Shaping an antibody Fv against a bacterial DUF4258 protein

How does an antibody grip a surface where acidic side chains sit beside tryptophans, aliphatic residues and lysines? This site on a bacterial DUF4258 domain-containing protein poses that problem: a binder has to cover the nonpolar parts without stranding charges away from water. All structures and binding outcomes here come from prediction, and none from measurement.

Target sequence: MLKEREISEEWVWRTINNSDWENIGEDNNIHYFKSIVEHKEQVLHVVVNPHISPKKVVTVFFDRRARRQK

Starting Fv: VH: QVQLVQSGAEVKKPGASVKVSCKASGYTFTIYLINWVRQAPGQGLEWMGWISPNDGNTDYAQKVQGRVTMTADTSTSTAYMDLRSLRSDDTAVYYCARPMLFPTEDSEDVWGQGTTVTVSS VL: DIVMTQTPLSLSVTPGQPASISCKSSQSLLGKYGFTFLYWYLQKPGQPPQLLIYEVSNRASGVPDRFSGSGSGTDFTLKISRVEAEDVGIYYCMQSKQTPYTFGQGTKVEIK

Structure prediction before any mutation:
């Protein structure tokens, strides 16, 4: 997953722990967003299912359409 | 199998430097952080910092800031911790570790065997 | 810095009896929307630390179910329902909510 997308685990941790913004989606998952300086300031989008144990990262990708909500 | 193998024990005098190596195998080295943690004799664990081999980013504990440099050589899958201006209270076992950073799956937490560094006057 | 305080610092247990170790953090380890960055490690004599529990209550692979973790926010507990000889060592809690990552002082568990 991370290897296939060449995404550093530290970028995911940074995004979960210190996101630029986040919301709870219609899927009831948590969506975290952070601009990654090392990757041309592109926004990393992390989706987490917090309702199971252990919690699961559902998907991680650079989201070109992500925008900070008001 | 994920494995971290460290360089051998070192004996140093105050004011010298030490460079400990940590060779990784069994995983994609660039994806995961390497923590450096030390343990003085009879004492607890003290985090020294981490390095991200992907981009070379580091974060160092305040206590060692200015005396430590952590690096990674992706061509050999080896992380290094260089501690300068050694003092007797730097005597410790130094560990490298690939930590479980976020707790969401069956990712491995793996530690090297440790490197004893003795600083004696 | 987040200070991690363990009690007791030493524990002598009759085999087969329960043990309980407390870990308190100086600030909440709850990340945004439910991650709690609290871990337990065991360091057996002469060995590097090994992960026992991640995210408060999840046992690492191969860890027996006599080990359990609980707690929230700033107060956390590791319980061993029946201590065995192989459980001897020093137990540490650790937080990774923010750098510097910090460990508790350690709790030495011995057999009486």
């Amino acid at each position: 997953m991370l290897k296939e997308r060449e995404i550093s685990e530290e970028w995911v941790w940074r995004t979960i722990n210190n996101s630029d913004w986040e919301n709870i989606g219609e899927d009831n998952n948590i969506h975290y967003f952070k601009s990654i300086v090392e990757h041309k300031e592109q926004v990393l989008h992390v989706v987490v299912n917090p309702h199971i144990s252990p919690k699961k990262v559902v998907t991680v990708f650079f989201d070109r359409r992500a925008r900070r909500q008001k | 199998q994920v494995q971290l193998v460290q360089s051998g024990a070192e004996v140093k005098k105050p004011g010298a430097s030490v460079k400990v190596s940590c060779k990784a195998s069994g995983y994609t080295f660039t994806i995961y952080l390497i923590n450096w943690v030390r343990q003085a004799p009879g004492q607890g664990l003290e985090w020294m910092g981490w390095i991200s081999p992907n981009d070379g980013n580091t974060d160092y504990a305040q206590k060692v800031q200015g005396r430590v440099t952590m690096t990674a050589d992706t061509s050999t899958s080896t992380a290094y911790m260089d501690l300068r201006s050694l003092r007797s209270d730097d005597t410790a076992v130094y560990y490298c570790a690939r930590p479980m950073l976020f707790p969401t799956e069956d990712s491995e937490d793996v530690w090297g065997q440790g490197t004893t560094v003795t600083v004696s006057s | 810095d987040i200070v991690m305080t363990q009690t007791p610092l030493s524990l002598s247990v009759t085999p087969g009896q329960p043990a309980s170790i407390s870990c308190k953090s100086s600030q909440s380890l709850l990340g945004k929307y439910g991650f709690t960055f609290l871990y337990w490690y065991l360091q057996k004599p002469g060995q590097p630390p090994q992960l026992l529990i991640y995210e408060v209550s999840n046992r690492a692979s191969g860890v027996p179910d006599r080990f359990s973790g609980s707690g929230s926010g700033t107060d956390f507990t590791l319980k061993i329902s029946r201590v065995e000889a192989e459980d001897v060592g020093i137990y540490y809690c650790m937080q990774s909510k923010q750098t510097p990552y910090t460990f508790g002082q350690g709790t030495k568990v011995e057999i009486k």

Binder residues are marked HC (heavy chain) or LC (light chain) and numbered sequentially along each chain. Each mutant is compared with the parent, the best design so far.

1. Does LC F37->A favour or disfavour binding to the target? Result: It is predicted to disfavour binding strongly. In the parent, this CDR-L1 ring rests against target N17, while the mutant cannot be placed reliably on the target. Alanine probably leaves a gap, removing support for the interface or the loop. The parent stays.

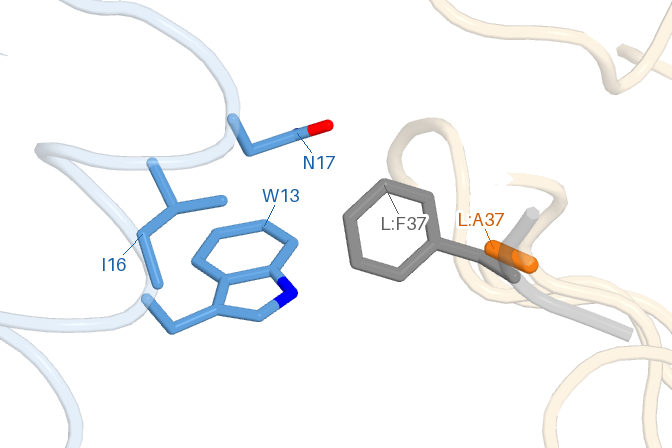
LC F37->A is overlaid on the parent's pose near target W13, I16 and N17, with the old side chain gray, the new one orange and target residues blue. Here and below, any dashes link polar atoms that lie close in one sampled model; a bond that most other predictions lack is treated as absent in the text.

2. Does the HC Y32->D mutant show enhanced affinity over the parent? Result: No, predicted affinity is greatly diminished. The CDR-H1 tyrosine lies against target E9, and with aspartate no dependable binding mode emerges. Losing the ring and bringing an acid near a glutamate could both contribute. Tyrosine is retained.

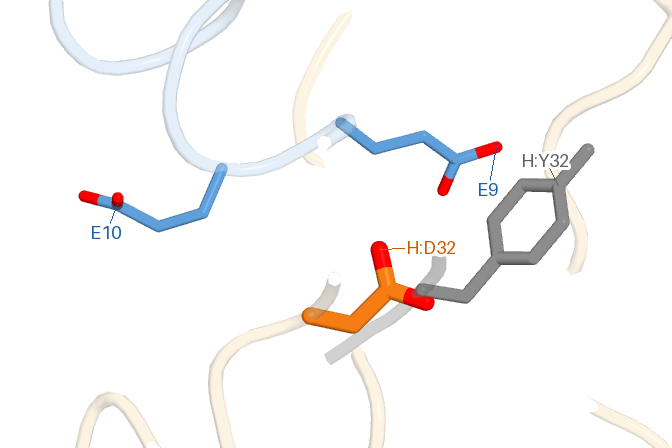
HC Y32->D is shown with target E9 and E10.

3. What is the expected affinity change for HC L33->R with HC L101->F? Result: A decrease. HC L33 in CDR-H1 touches target E10, and HC L101 in CDR-H3 fits against target E9 and W13. The mutant's placement is uncertain. Arginine could in principle pair with a glutamate, but either larger side chain may crowd this area. Neither is kept.

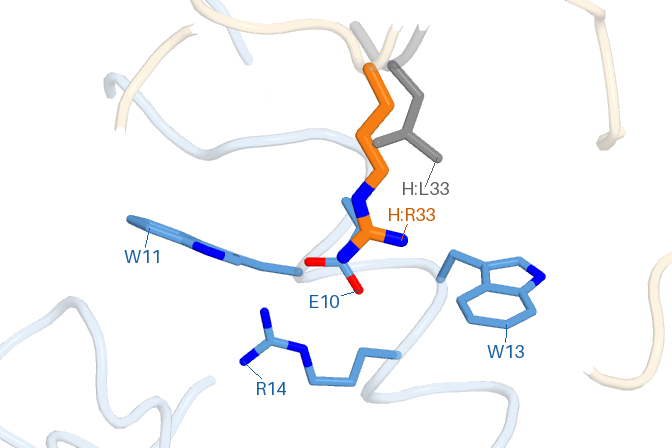
HC L33->R is overlaid on the parent's pose beside target E10, W11, W13 and R14.

4. Does LC Y33->R with LC F35->I favour or disfavour binding? Result: The pair is predicted to disfavour it. In the parent's CDR-L1, LC Y33 covers target E22, I24 and I30, while LC F35 meets target I16, V48 and K55. The mutant has no well-defined pose. This largely nonpolar patch may prefer broad rings, though the two effects cannot be separated. The parent stands.

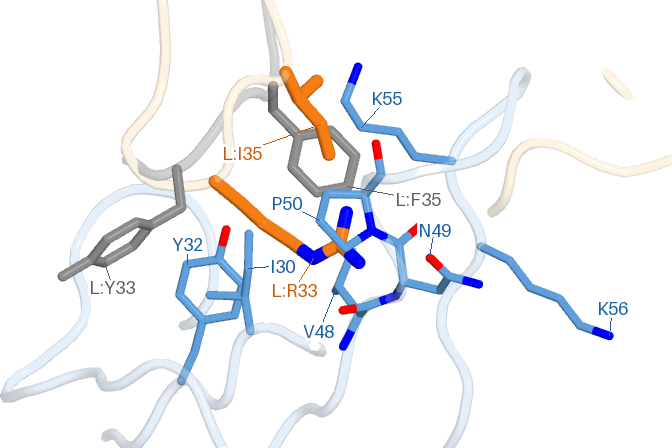
LC Y33->R and LC F35->I are overlaid on the parent's pose near target I30, Y32, V48 and K55.

5. Does HC T28->E with HC W50->N enhance affinity? Result: No, computed affinity falls sharply. HC T28 in CDR-H1 contacts target K3, and HC W50 in CDR-H2 lies against target E10. No trustworthy complex emerges to show whether the new glutamate reaches the lysine. Losing the large indole is a plausible cost, but either substitution could be responsible, and both are dropped.

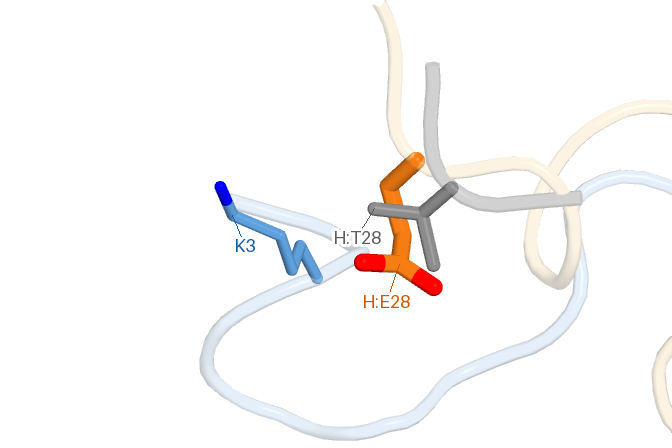
HC T28->E is shown with target K3.

6. What affinity change is expected for HC I31->H with HC T104->Y? Result: A large decrease. HC I31 in CDR-H1 touches target L2 and K3 and shares a backbone hydrogen bond with target E9. HC T104 in CDR-H3 touches target V57. The mutant's contacts are unresolved, but one or both new rings may be too bulky. The parent is unchanged.

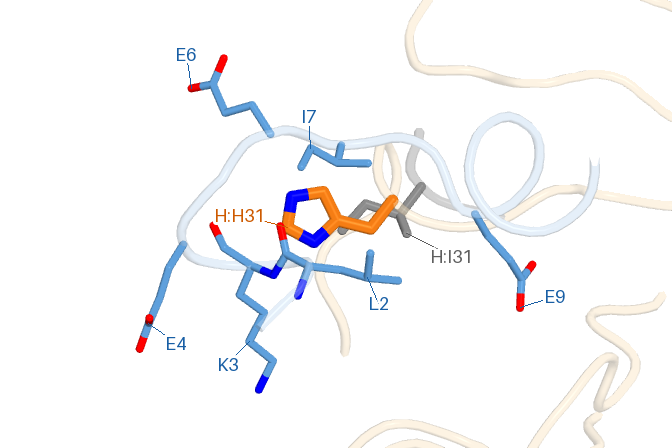
HC I31->H is shown among target L2, K3, I7 and E9.

7. Is HC Y32->T favourable or unfavourable for binding? Result: It is modelled as strongly unfavourable. The ring that meets target E9 is gone, and the mutant finds no convincing pose. Since neutral threonine also fares badly, the lost ring explains this position better than aspartate's charge alone. Tyrosine stays.

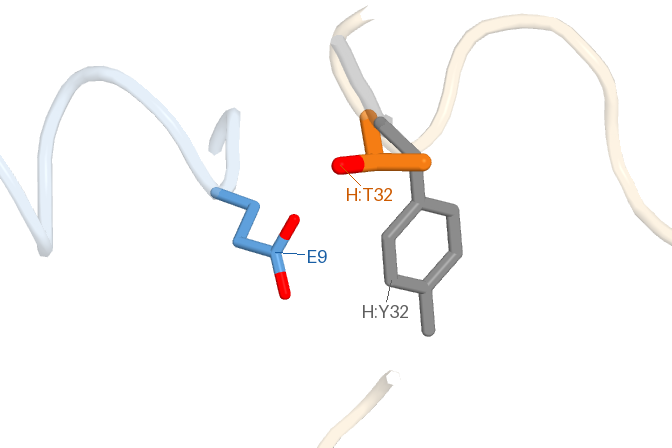
HC Y32->T is overlaid on the parent's pose beside target E9.

8. Does LC Y101->F show enhanced affinity over the parent? Result: Yes, predicted affinity is enhanced. Both rings at this CDR-L3 position sit against target W13, so the contacts do not explain the gain. Perhaps the hydroxyl is costly to bury beside the indole. This mutant becomes the parent.

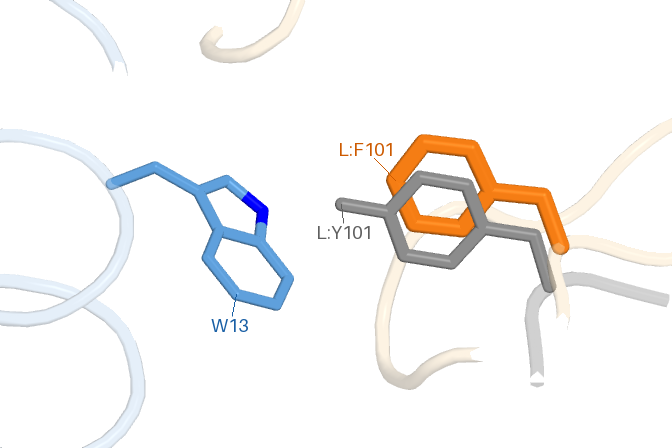
LC Y101->F is shown with target W13.

9. What is the expected affinity change for HC L33->I with LC K97->R? Result: An increase. HC I33 keeps leucine's contact with target E10, and its backbone now hydrogen-bonds to target E9. In CDR-L3, LC K97 bonds to target N17 through its own backbone, whereas arginine bonds to both the backbone and side chain of that asparagine. A better-seated branched residue or guanidinium's extra donors could account for the gain. Both are carried forward.

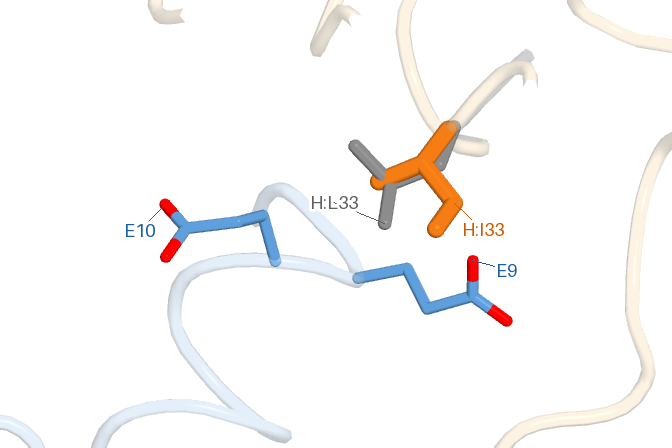
HC L33->I is shown with target E9 and E10.

10. Does HC D106->S favour or disfavour binding? Result: It is predicted to do neither. Neither residue at this CDR-H3 position makes lasting contact with the target, which may be why removing the charge matters so little. The parent keeps aspartate.

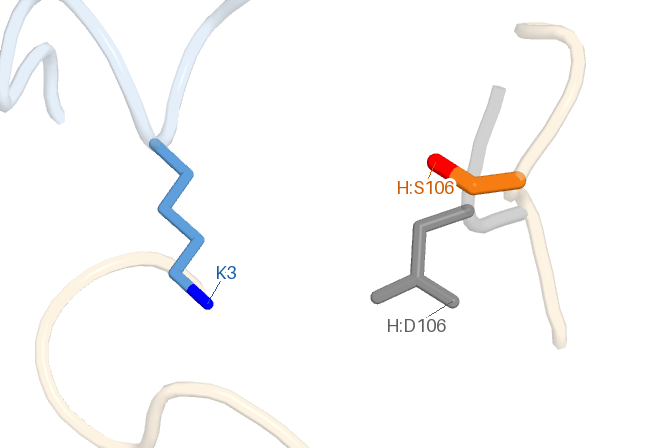
HC D106->S is shown with target K3.

11. Does LC Y33->N enhance affinity? Result: No, modelled affinity is much diminished. Tyrosine covers target E22, I24 and I30, whereas asparagine touches and hydrogen-bonds to target I16 and Y32. Meanwhile LC K32 loses its packing against target E22 and its backbone bond to target Y32, and LC E55 no longer rests against target K55. The new polar contacts apparently cannot repay the lost ring and disturbed loop. The substitution is discarded.

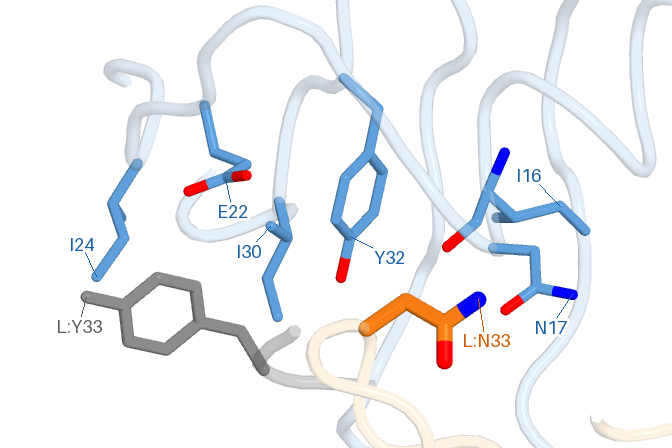
LC Y33->N is shown among target I16, E22, I24, I30 and Y32.

12. What affinity change is expected for HC N54->S? Result: None to speak of. The CDR-H2 asparagine touches target S8 and W11, while serine only grazes target S8. Those contacts seem to contribute little. The parent stays.

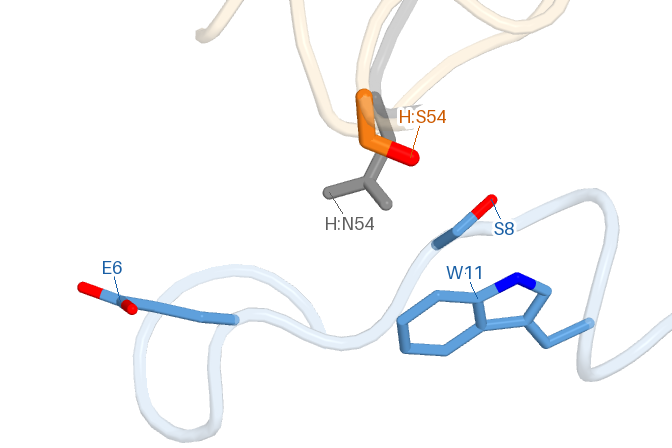
HC N54->S is shown with target E6, S8 and W11.

13. Does HC I31->T help or hinder binding? Result: Neither, by prediction. Threonine gives up contact with target K3 but still touches target L2 and keeps the backbone bond to target E9. The main chain may matter more here than isoleucine's nonpolar bulk. Threonine is not adopted.

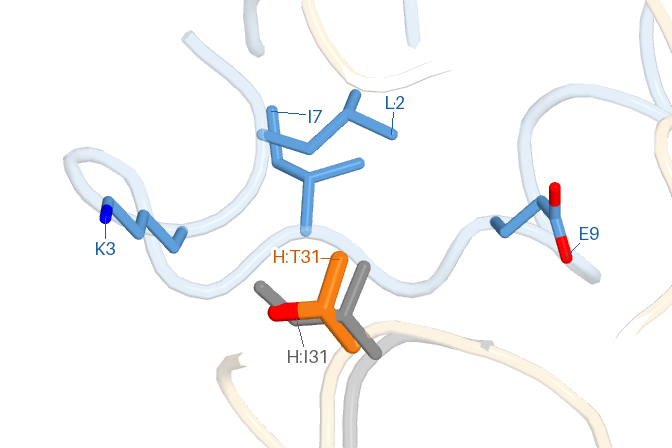
HC I31->T is shown with target L2, K3, I7 and E9.

14. Does LC Y33->L with LC R97->K show enhanced affinity over the parent? Result: No, computed affinity is diminished. Leucine touches target Y32 instead of target E22, I24 and I30, and LC K32 stops packing against target E22. Lysine at LC 97 merely brushes target W13 and N17, without arginine's hydrogen bonds. Either loss could explain the decline, and neither substitution is kept.

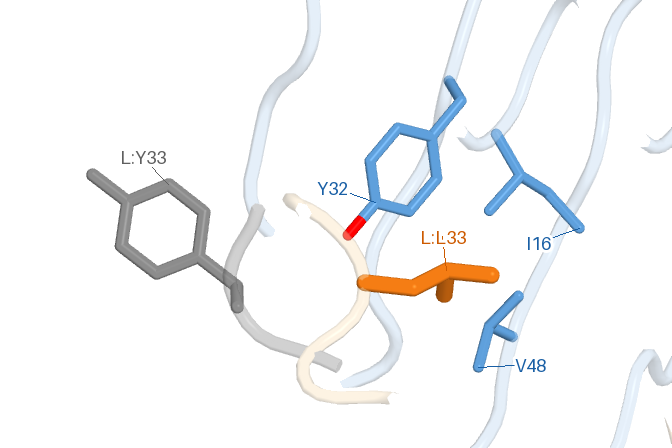
LC Y33->L is shown near target I16, Y32 and V48, with the parent overlaid on the mutant's pose.

15. What is the expected affinity change for HC I31->S with LC G31->K? Result: An increase. Serine lets go of target L2 and K3 but preserves the backbone bond to target E9. In CDR-L1, where glycine has no stable contact, lysine forms a salt bridge with target E22, bonds to the backbone of target I16, and lies along target I16 and Y32. LC K32 and LC Y33 both release target E22. Elsewhere, HC Y32 reaches target L2, LC F35 reaches target K56, and HC P103 gains a backbone bond with target V57. Lysine's nonpolar stem and charged tip seem well suited to this spot, but the gain belongs to the pair. Both enter the parent.

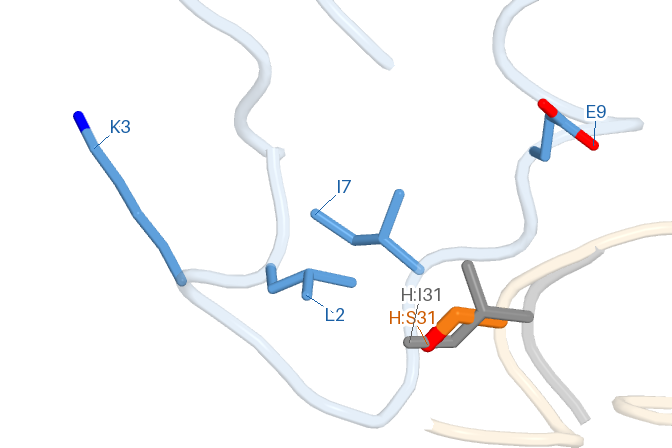
HC I31->S is shown with target L2, K3, I7 and E9.

16. Does HC N54->L favour or disfavour binding? Result: It does neither in the prediction. Leucine retains the contacts with target S8 and W11 and adds target I7, yet extra nonpolar surface seems to earn little here. Asparagine stays.

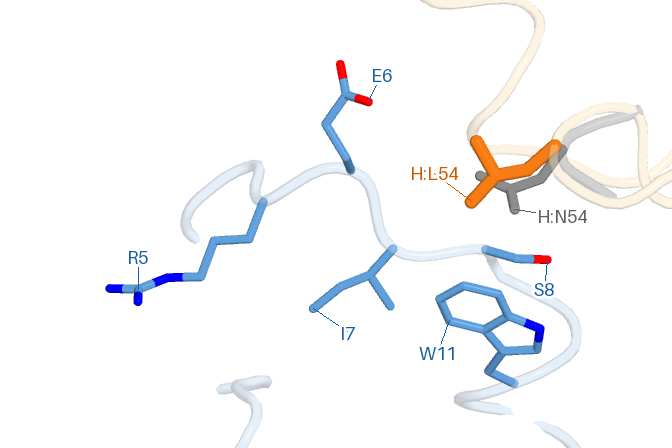
HC N54->L is shown among target E6, I7, S8 and W11.

17. Does HC P99->L enhance affinity? Result: Yes, predicted affinity is enhanced. Proline and leucine alike only skim target E9 from the base of CDR-H3, so direct contact does not explain it. Elsewhere, HC I33 now packs against target E9, and contacts seen in the starting design return: HC T104 with target V57, and the salt bridge from LC E55 to target K55. Replacing a constrained proline may let the loops settle better. Leucine is carried forward.

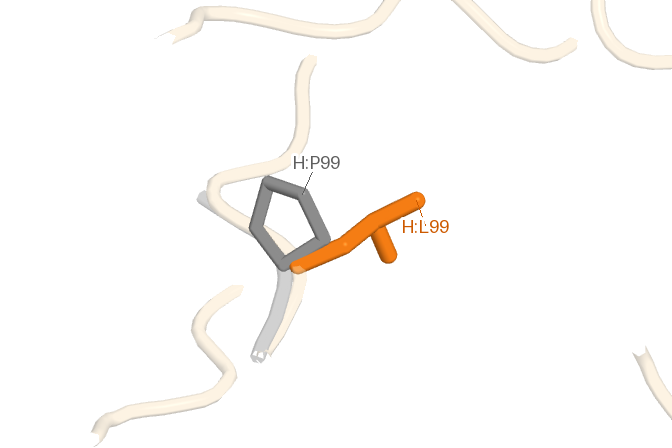
HC P99->L is shown with no target residue near enough to draw.

18. What affinity change is expected for HC N54->R? Result: None of note. Arginine still meets target S8 and W11, and also touches target E6 and bonds to its backbone. As with serine and leucine, altered contacts make little difference, suggesting a tolerant position. The parent is retained.

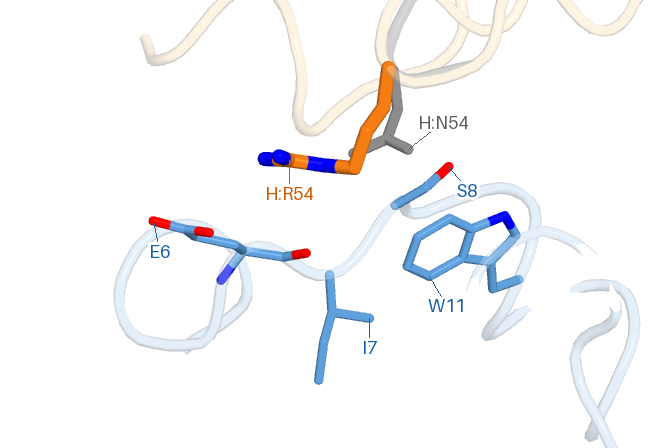
HC N54->R is shown with target E6, I7, S8 and W11.

Which design is best overall? It is mutant 17, carrying HC I31->S, HC L33->I, HC P99->L, LC G31->K, LC K97->R and LC Y101->F. It is predicted to bind far better than the starting Fv, and its interface is modelled with confidence.

Final Fv: VH: QVQLVQSGAEVKKPGASVKVSCKASGYTFTSYIINWVRQAPGQGLEWMGWISPNDGNTDYAQKVQGRVTMTADTSTSTAYMDLRSLRSDDTAVYYCARLMLFPTEDSEDVWGQGTTVTVSS VL: DIVMTQTPLSLSVTPGQPASISCKSSQSLLKKYGFTFLYWYLQKPGQPPQLLIYEVSNRASGVPDRFSGSGSGTDFTLKISRVEAEDVGIYYCMQSRQTPFTFGQGTKVEIK

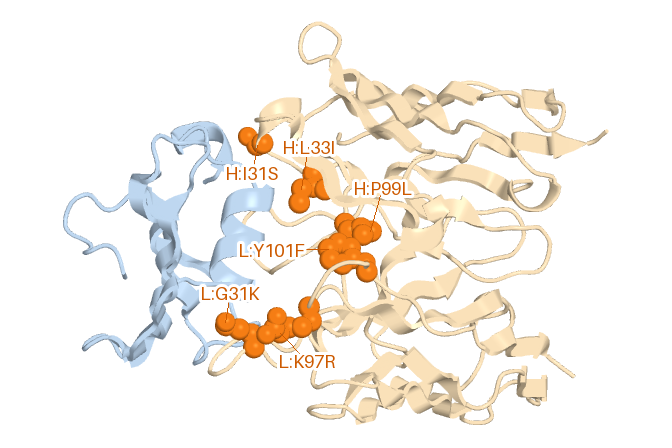
The final complex shows the target in pale blue and the binder in pale orange, with side chains that differ from the start as orange spheres.

What does this target want from a binder? The predictions favour nonpolar cover for target W13, I16 and V57, shared among HC L101, HC F102, LC F35, LC F37 and LC F101. Single substitutions support keeping rings at HC 32, LC 33 and LC 37, and prefer phenylalanine to tyrosine at LC 101 and leucine to proline at HC 99.

Around that core, they favour long basic side chains with specific partners, LC K31 for target E22 and LC R97 for target N17, together with HC S31 and HC I33, whose backbones bond to target E9. These arrive in pairs, so their individual worth is uncertain. HC 54 and HC 106 tolerate the substitutions tried without predicted gain.

The clearest thing to avoid is trading an interface ring for a small or polar side chain. Paired substitutions also caution against extra bulk at HC 31, HC 33, HC 101 and HC 104, and against replacing HC W50 or LC F35. A new contact alone does not ensure better predicted binding.